# Mutating a nanobody against ribonuclease P protein

The target was the ribonuclease P protein component from Spiroplasma.

Target sequence: MKKKYIVKKNHEFQEIIGLRVFIKTDPYYIYFRKNNLNYPRFGISVGKKLGNAVLRNKVRRQIRSMITIDPNLNIQGYDYIIIVKKNYFKNSYFINKEVLLKNLKK

Starting nanobody, numbered sequentially rather than by an antibody scheme: QVQLQESGGGLVQAGGSLRLSCAASAAISSFIAVGWYRQAPGKERAAAAAANSSGRTFAADSVKGRFTISRDNAKNTVYLQMNSLKPEDTAVYYCAASYTYYGPYDYWGQGTQVTVSS

Predicted structure:
């Protein structure tokens, strides 16, 4: 995923999640905020309670792959913070991908 | 088990001001986040304002510049100062608090009615 599509800075993370307005799904909390960039940005949070660093990095890579592989997403300029929940591990990759893409603004 | 209790709601004319209070049974300095939510008749509960433990505050676009969230640790109370009130601000207002950085709030108050007449 190109660097311009990533929410990296902690203050941006906090601004996006601050009002706790999110879509609750089985594998995720998906926070979102309109941006002025005409393209989407993504931040991914995998809590330490979900597993060790190796597992958490694998999950981040999987989620980045779900987004990067589909360049035709008709996503308006929104920032997303994806908070991974425990049930992510109860679902297949393809189910988790379908849920994620279904909940992005189009 | 933390208890939250709102007060200060009531009837106010458009353009007026009102200050809501939220008393907590636990030290409010220990919460990671506090917030105010509102629910108008026939609508879903929506965020109005929030603050985190770093002191950063957030407001929904519909109330930005008019509503201010604050804390008073000595009184163990969270406030919502509402200025320049409009009829569309009519709702039941709920205080919420959490010990977590993400996800839903852990504790909710009972709600207090605010009615703004034109």
């Amino acid at each position: 995923m190109k660097k311009k599509y990533i929410v990296k800075k902690n203050h941006e993370f906090q601004e996006i999640i601050g009002l706790r307005v999110f879509i609750k799904t089985d594998p995720y909390y998906i926070y979102f905020r309109k941006n002025n960039l005409n393209y989407p940005r993504f931040g991914i949070s995998v809590g330490k309670k979900l597993g060790n660093a190796v597992l958490r990095n694998k999950v981040r890579r999987q989620i980045r792959s779900m987004i990067t592989i589909d360049p035709n997403l008709n996503i308006q300029g929104y920032d997303y913070i994806i908070i991974v929940k425990k049930n992510y591990f109860k679902n297949s990759y393809f189910i988790n991908k379908e849920v994620l893409l279904k909940n992005l603004k189009k | 088990q933390v208890q939250l209790q709102e007060s200060g709601g009531g009837l106010v004319q458009a353009g007026g001001s009102l200050r809501l209070s939220c008393a907590a049974s636990a030290a409010i300095s220990s919460f990671i986040a506090v917030g105010w939510y509102r629910q108008a008749p026939g609508k879903e509960r929506a965020a109005a304002a929030a603050a985190n433990s770093s002191g950063r505050t957030f407001a929904a676009d519909s109330v930005k510049g008019r509503f201010t969230i604050s804390r008073d640790n000595a009184k163990n109370t969270v406030y919502l100062q509402m200025n320049s009130l409009k009829p569309e601000d009519t709702a039941v207002y709920y205080c919420a608090a959490s010990y977590t950085y993400y996800g839903p709030y852990d504790y909710w108050g009972q709600g207090t009615q605010v009615t703004v007449s034109s």

All structures and binding outcomes here were predicted by computation, with no experimental measurements behind them.

## Round 1: S98F, T100E and P104M

In the binder's CDR3 loop, Ser98 grazed target Arg20, Thr100 hydrogen-bonded to it, and Pro104 rested against target Phe22 and Tyr29. The binder was modified through S98F, T100E and P104M, and its predicted affinity fell sharply.

No reliable binding pose emerged. Added bulk or the lost proline ring may have disturbed the loop, but the mutations could not be judged separately.

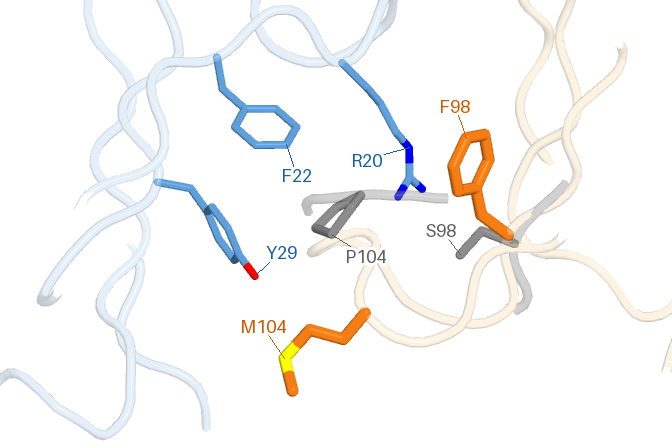
P104M and S98F overlaid on the earlier pose, with old side chains gray, new ones orange, and target Arg20, Phe22 and Tyr29 blue. The close-ups each come from a single predicted structure, whose polar contacts are dashed; the text counts only contacts that most of the models share.

## Round 2: R56E, T100V and G103R

Binder Arg56, in CDR2, touched target His11 and formed a salt bridge with Glu15. Binder Thr100 hydrogen-bonded to target Arg20, and the backbone of binder Gly103 to target Arg20 and Tyr31. After R56E, T100V and G103R, the binder showed a large predicted loss in affinity relative to the starting design.

The variant could not be placed with confidence. Glutamate may have repelled target Glu15, valine lacked threonine's hydroxyl, and arginine may have crowded the glycine site.

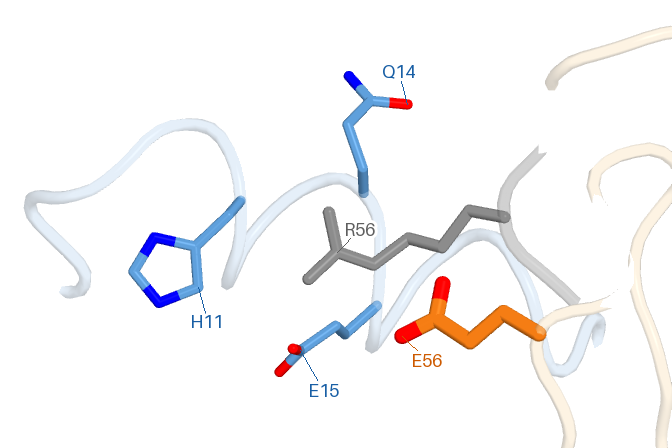
R56E beside target His11, Gln14 and Glu15.

## Round 3: A50Y, Y102Q and Y105D

Binder Ala50, in CDR2, contacted target Leu19. In CDR3, Tyr102 lay against target Ile17 and Ile83, its backbone hydrogen-bonding to Arg20, which binder Tyr105 also touched. Had A50Y, Y102Q and Y105D been made in a real protein, binding would probably have been severely compromised.

The prediction gave no dependable complex. Replacing two aromatic rings with smaller polar groups plausibly cost packing surface, although the bulk added at position 50 could also have mattered.

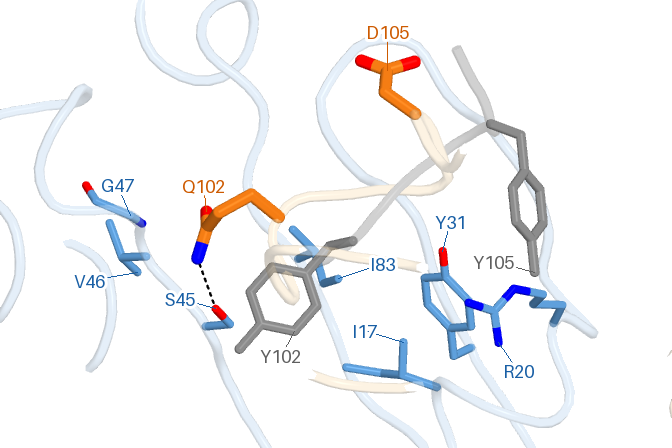
Y102Q and Y105D with target residues including Ile17, Arg20, Tyr31 and Ile83.

## Round 4: A33F

Binder Ala33, in CDR1, only just reached target Arg20. With A33F, predicted affinity rose, and this variant became the current lead.

The new ring lay against target Gly18 and Arg20, probably filling space that a methyl group had left empty. Glycine has no side chain, so a flat ring can approach its backbone closely. Elsewhere, binder Arg56 gained contact with target Gln14, while binder Tyr101 gained a hydrogen bond to target Gln14 and packing against Ile17. Target Leu19 lost its backbone hydrogen bond with the binder's framework Tyr37 and its packing with binder Ala50.

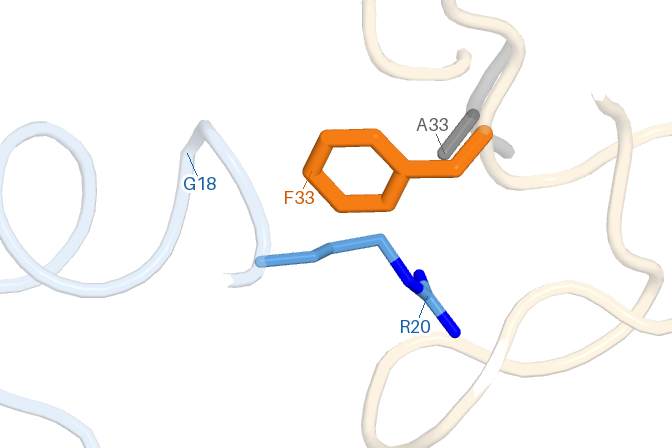
A33F beside target Gly18 and Arg20.

## Round 5: S98Q

Binder Ser98 made only marginal contact with target Arg20. After S98Q, computed affinity was far below that of the current lead.

With no trustworthy pose, contacts could not explain the loss. Serine may have suited a cramped position supporting CDR3, an idea consistent with the phenylalanine variant in round 1.

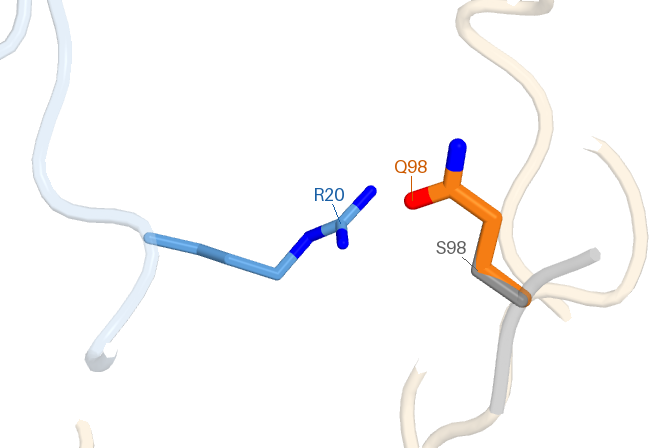
S98Q overlaid on the earlier pose near target Arg20.

## Round 6: Y101Q, P104Q and Y105Q

Binder Tyr101 engaged target Gln14 and Ile17, and binder Pro104 met target Phe22 and Tyr29. Both made backbone hydrogen bonds to target Arg20, against which binder Tyr105 rested. If Y101Q, P104Q and Y105Q were introduced, the prediction suggested, binding would be greatly weakened.

No clear binding arrangement was found. Flexible, polar glutamines probably replaced the packing of these rings poorly.

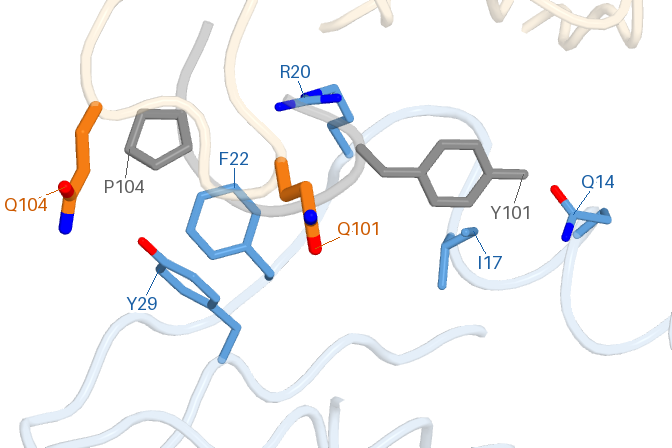
Y101Q and P104Q overlaid on the earlier pose, with target Gln14, Ile17, Arg20, Phe22 and Tyr29.

## Round 7: I32K, N52D and S53N

Binder Ile32 in CDR1 and Ser53 in CDR2 had no persistent target contact, while binder Asn52 brushed target Gln14. The binder was altered through I32K, N52D and S53N, and its modelled affinity rose. All three mutations joined A33F in the current lead.

Binder Lys32 and Asn53 still made no lasting contact, and Asp52 remained at the edge of target Gln14. Binder Arg56 even lost its contact with target His11 and its salt bridge to Glu15. The contacts therefore did not explain the gain, and no single mutation could be credited.

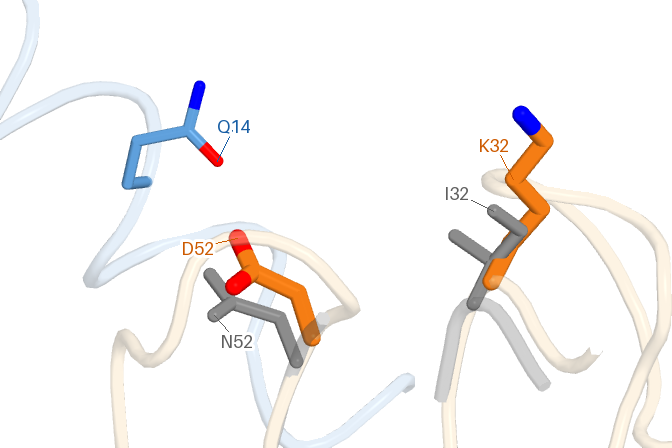
N52D and I32K shown with target Gln14.

## Round 8: D52T, T100D and Y105W

Binder Asp52 skimmed target Gln14, while target Arg20 met the backbone of binder Thr100 and the ring of Tyr105. After D52T, T100D and Y105W, the binder showed a large predicted loss against the current lead.

Binder Thr52 made no consistent contact, but Asp100 kept the backbone hydrogen bond, Trp105 kept the packing, and Pro104 gained a backbone hydrogen bond to target Arg20. However, binder Tyr101 lost its hydrogen bond to target Gln14 and its packing with Ile17, and binder Tyr102 lost a contact it had acquired with target Phe13. Holding Arg20 was apparently insufficient when the grip on the target helix loosened.

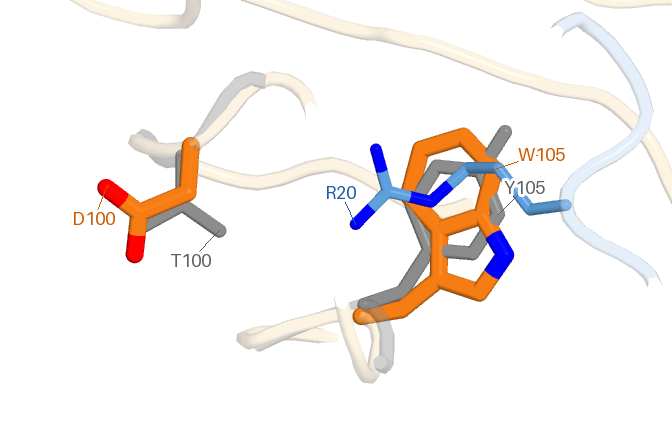
T100D and Y105W around target Arg20.

## Round 9: F58L

Binder Phe58, in CDR2, covered Gln14, Glu15 and Gly18 on the target helix and Leu19 in the following loop. Were F58L made, binding was expected to suffer badly.

The variant had no convincing pose. Leucine is also hydrophobic, which suggested that this patch needed the breadth and flatness of a ring.

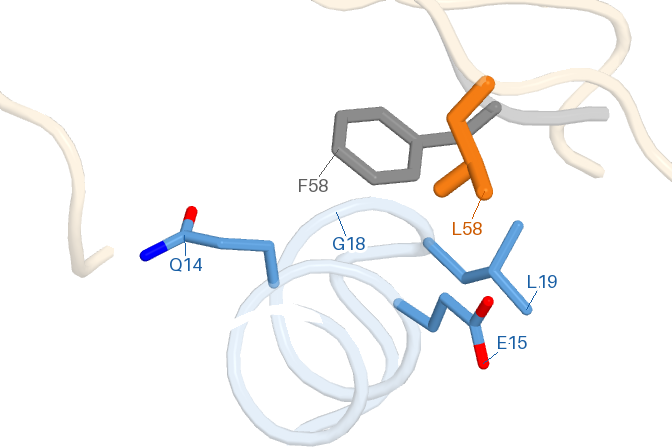
F58L with target Gln14, Glu15, Gly18 and Leu19.

## Round 10: Y105P

Binder Tyr105 leaned on target Arg20. When the binder was changed through Y105P, its predicted affinity dropped steeply.

Its placement became uncertain. Aromatic rings pair well with arginine's flat, charged end, and proline may have both removed that pairing and distorted the CDR3 backbone.

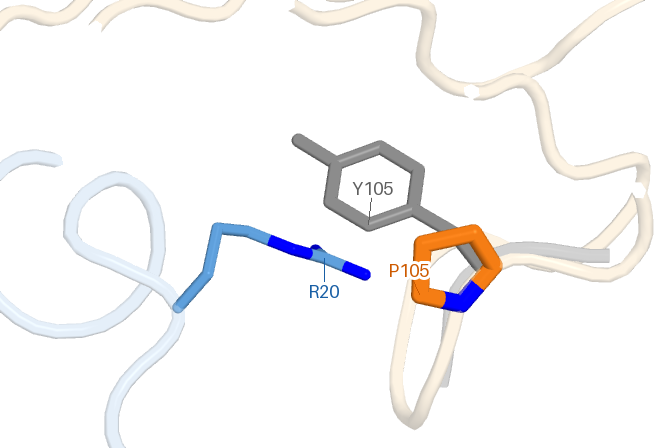
Y105P beside target Arg20.

## Round 11: D52L, R56Q and F58Y

Binder Asp52 lightly touched target Gln14, binder Arg56 pressed against it, and binder Phe58 spanned target Gln14, Glu15, Gly18 and Leu19. After D52L, R56Q and F58Y, modelled affinity was much lower than the current lead's.

New contacts could not be assigned reliably. Tyrosine's hydroxyl may have been hard to bury, but either accompanying mutation could have been responsible.

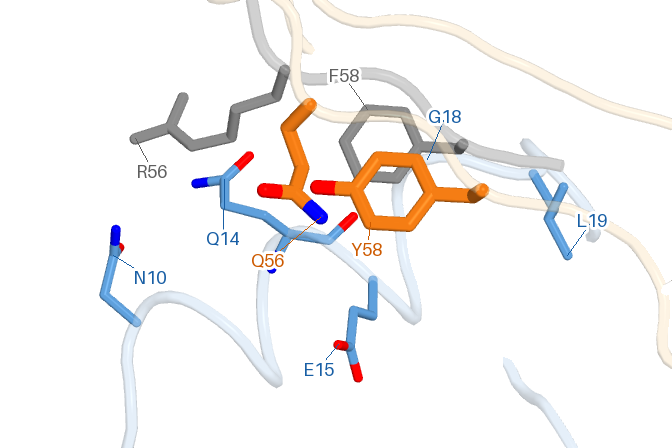
F58Y and R56Q with target Asn10, Gln14, Glu15, Gly18 and Leu19.

## Round 12: A50H, R56N and Y102E

Binder Ala50 grazed target Gly18 and Leu19, and binder Arg56 met target Gln14. Binder Tyr102 sat among target Phe13, Ile17, Tyr31 and Ile83, with a backbone hydrogen bond to Arg20. Making A50H, R56N and Y102E would, by prediction, have greatly impaired binding.

No well-defined complex resulted. Placing a charged glutamate in that largely nonpolar patch was a plausible cause, though it was not tested alone.

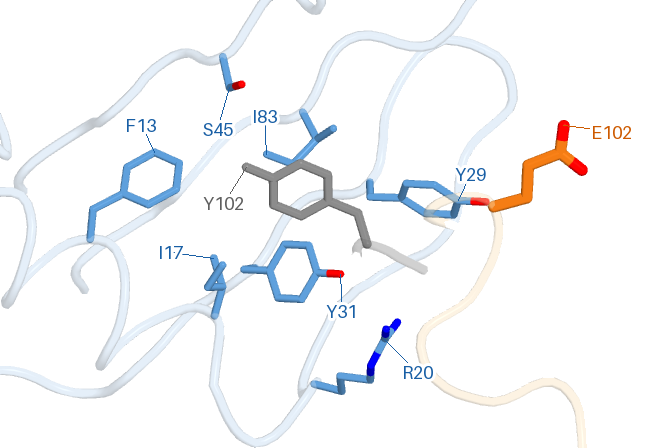
Y102E overlaid on the earlier pose, with target residues including Phe13, Ile17, Arg20, Tyr31 and Ile83.

## Round 13: F58A

Binder Phe58 still lay across target Gln14, Glu15, Gly18 and Leu19. The side chain was shortened through F58A, and computed affinity fell heavily.

Alanine kept only the packing with target Glu15 and Leu19. Binder Tyr102 lost packing with target Phe13 and Tyr31, as did binder Pro104 with target Tyr29, and binder Lys64 approached the like-charged target Arg33. New packing of binder Ala50 against target Gly18 and a hydrogen bond from binder Tyr102 to target Ser45 did not compensate. The ring seemed to help seat the whole interface.

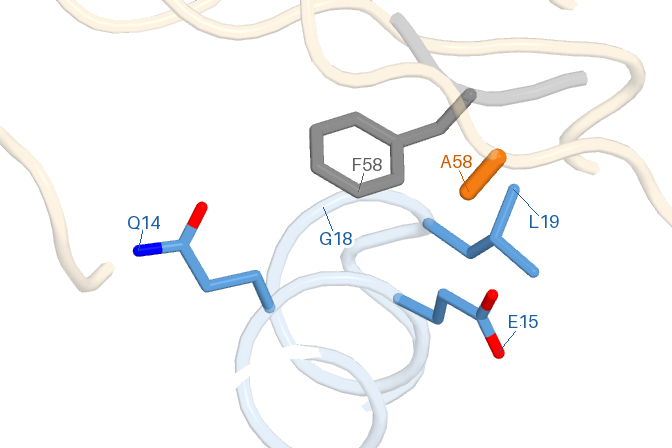
F58A with target Gln14, Glu15, Gly18 and Leu19.

## Round 14: A50V

Binder Ala50 made only glancing contact with target Gly18 and Leu19. After A50V, the binder showed a large predicted loss relative to the current lead.

The pose was unresolved. Even a modest, branched hydrophobic side chain may have been too large here.

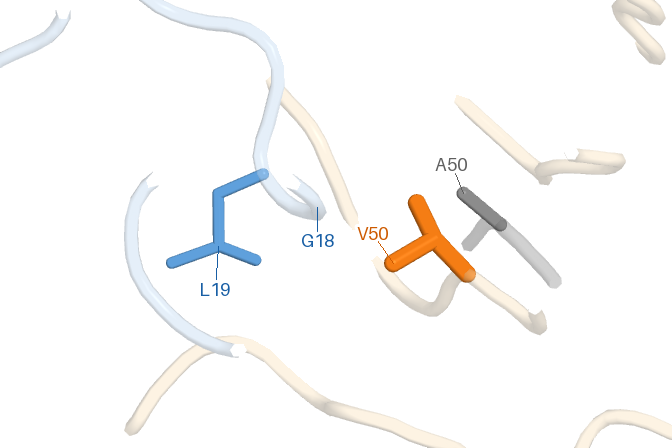
A50V beside target Gly18 and Leu19.

## Round 15: A50Q

The current lead retained Ala50 at the fringe of target Gly18 and Leu19. Had A50Q been made experimentally, binding would probably have been far weaker.

Again, no credible pose emerged. Since nonpolar valine and polar glutamine fared alike, size was the likelier problem, which also fitted the combinations containing tyrosine or histidine here.

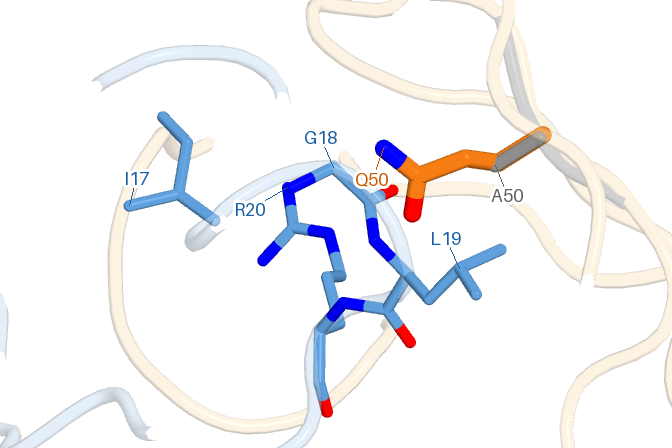
A50Q overlaid on the earlier pose, with target Ile17, Gly18, Leu19 and Arg20.

## Round 16: R56K, A59Q and G103D

In the binder's CDR2, Arg56 contacted target Gln14 and Ala59 brushed target Leu19. The backbone of binder Gly103 hydrogen-bonded to target Arg20 and Tyr31. The binder was modified through R56K, A59Q and G103D, and its predicted affinity plunged.

No firm placement was obtained. Aspartate might have attracted target Arg20, but the loop may have needed glycine's compactness, as in round 2. Neither round isolated position 103.

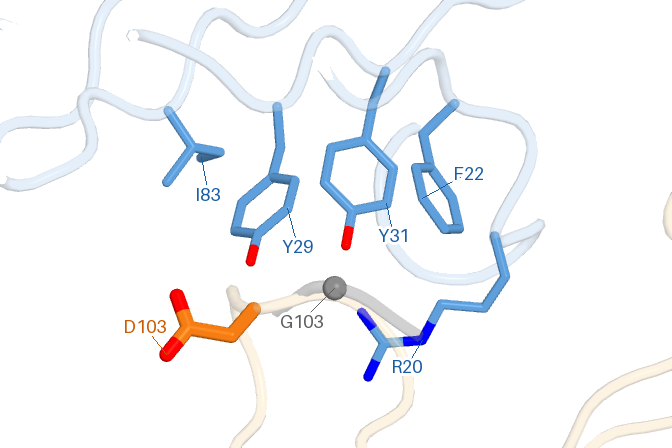
G103D with target Arg20, Phe22, Tyr29, Tyr31 and Ile83.

## Round 17: P104A

Binder Pro104 nestled against Phe22 and Tyr29 on the target's strands. After P104A, the binder showed a predicted loss against the current lead, plain but smaller than the earlier losses.

Binder Ala104 made a backbone hydrogen bond to target Arg20 but lacked proline's packing. Binder Tyr102 gained contact with target Tyr29 and lost it with Phe13. Proline's rigid ring probably fitted the aromatic pair better than a methyl group did.

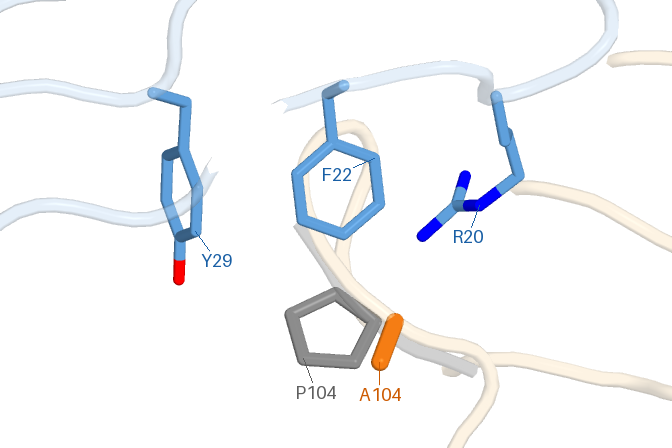
P104A with target Arg20, Phe22 and Tyr29.

## The resulting design and the target's preferences

The best design came from round 7 and carried I32K, A33F, N52D and S53N. It was predicted to bind far better than the starting nanobody, with moderate confidence in its modelled interface.

Final sequence: QVQLQESGGGLVQAGGSLRLSCAASAAISSFKFVGWYRQAPGKERAAAAAADNSGRTFAADSVKGRFTISRDNAKNTVYLQMNSLKPEDTAVYYCAASYTYYGPYDYWGQGTQVTVSS

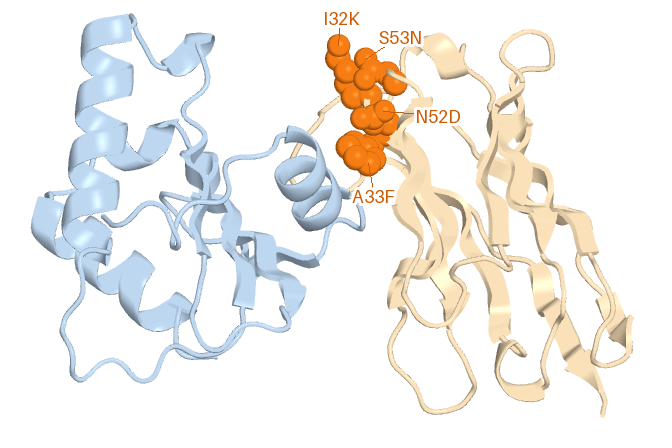
The final complex, with the target pale blue, the binder pale orange and side chains differing from the start as orange spheres.

The predictions favored a binder that enclosed target Arg20, using backbone hydrogen bonds from binder positions 100 to 103 and aromatic rings at 33 and 105. Phenylalanine at 33 was the only improvement traced to a single mutation. They also favored binder Phe58 across the end of the target helix, with framework Ala47 beside target Leu19. In CDR3, they favored Tyr101 against target Gln14 and Ile17, Tyr102 in the nonpolar patch around target Ile83, and Pro104 against target Phe22 and Tyr29.

Small side chains were preferred at binder positions 50, 98 and 103, although the evidence for positions 100 to 103 came only from combined mutations. Binder Lys32, Asp52 and Asn53 were favored as a group, for unexplained reasons. The changes to avoid, by these predictions, were enlarging the small residues, shrinking Phe58, and trading the CDR3 rings for smaller or more polar side chains.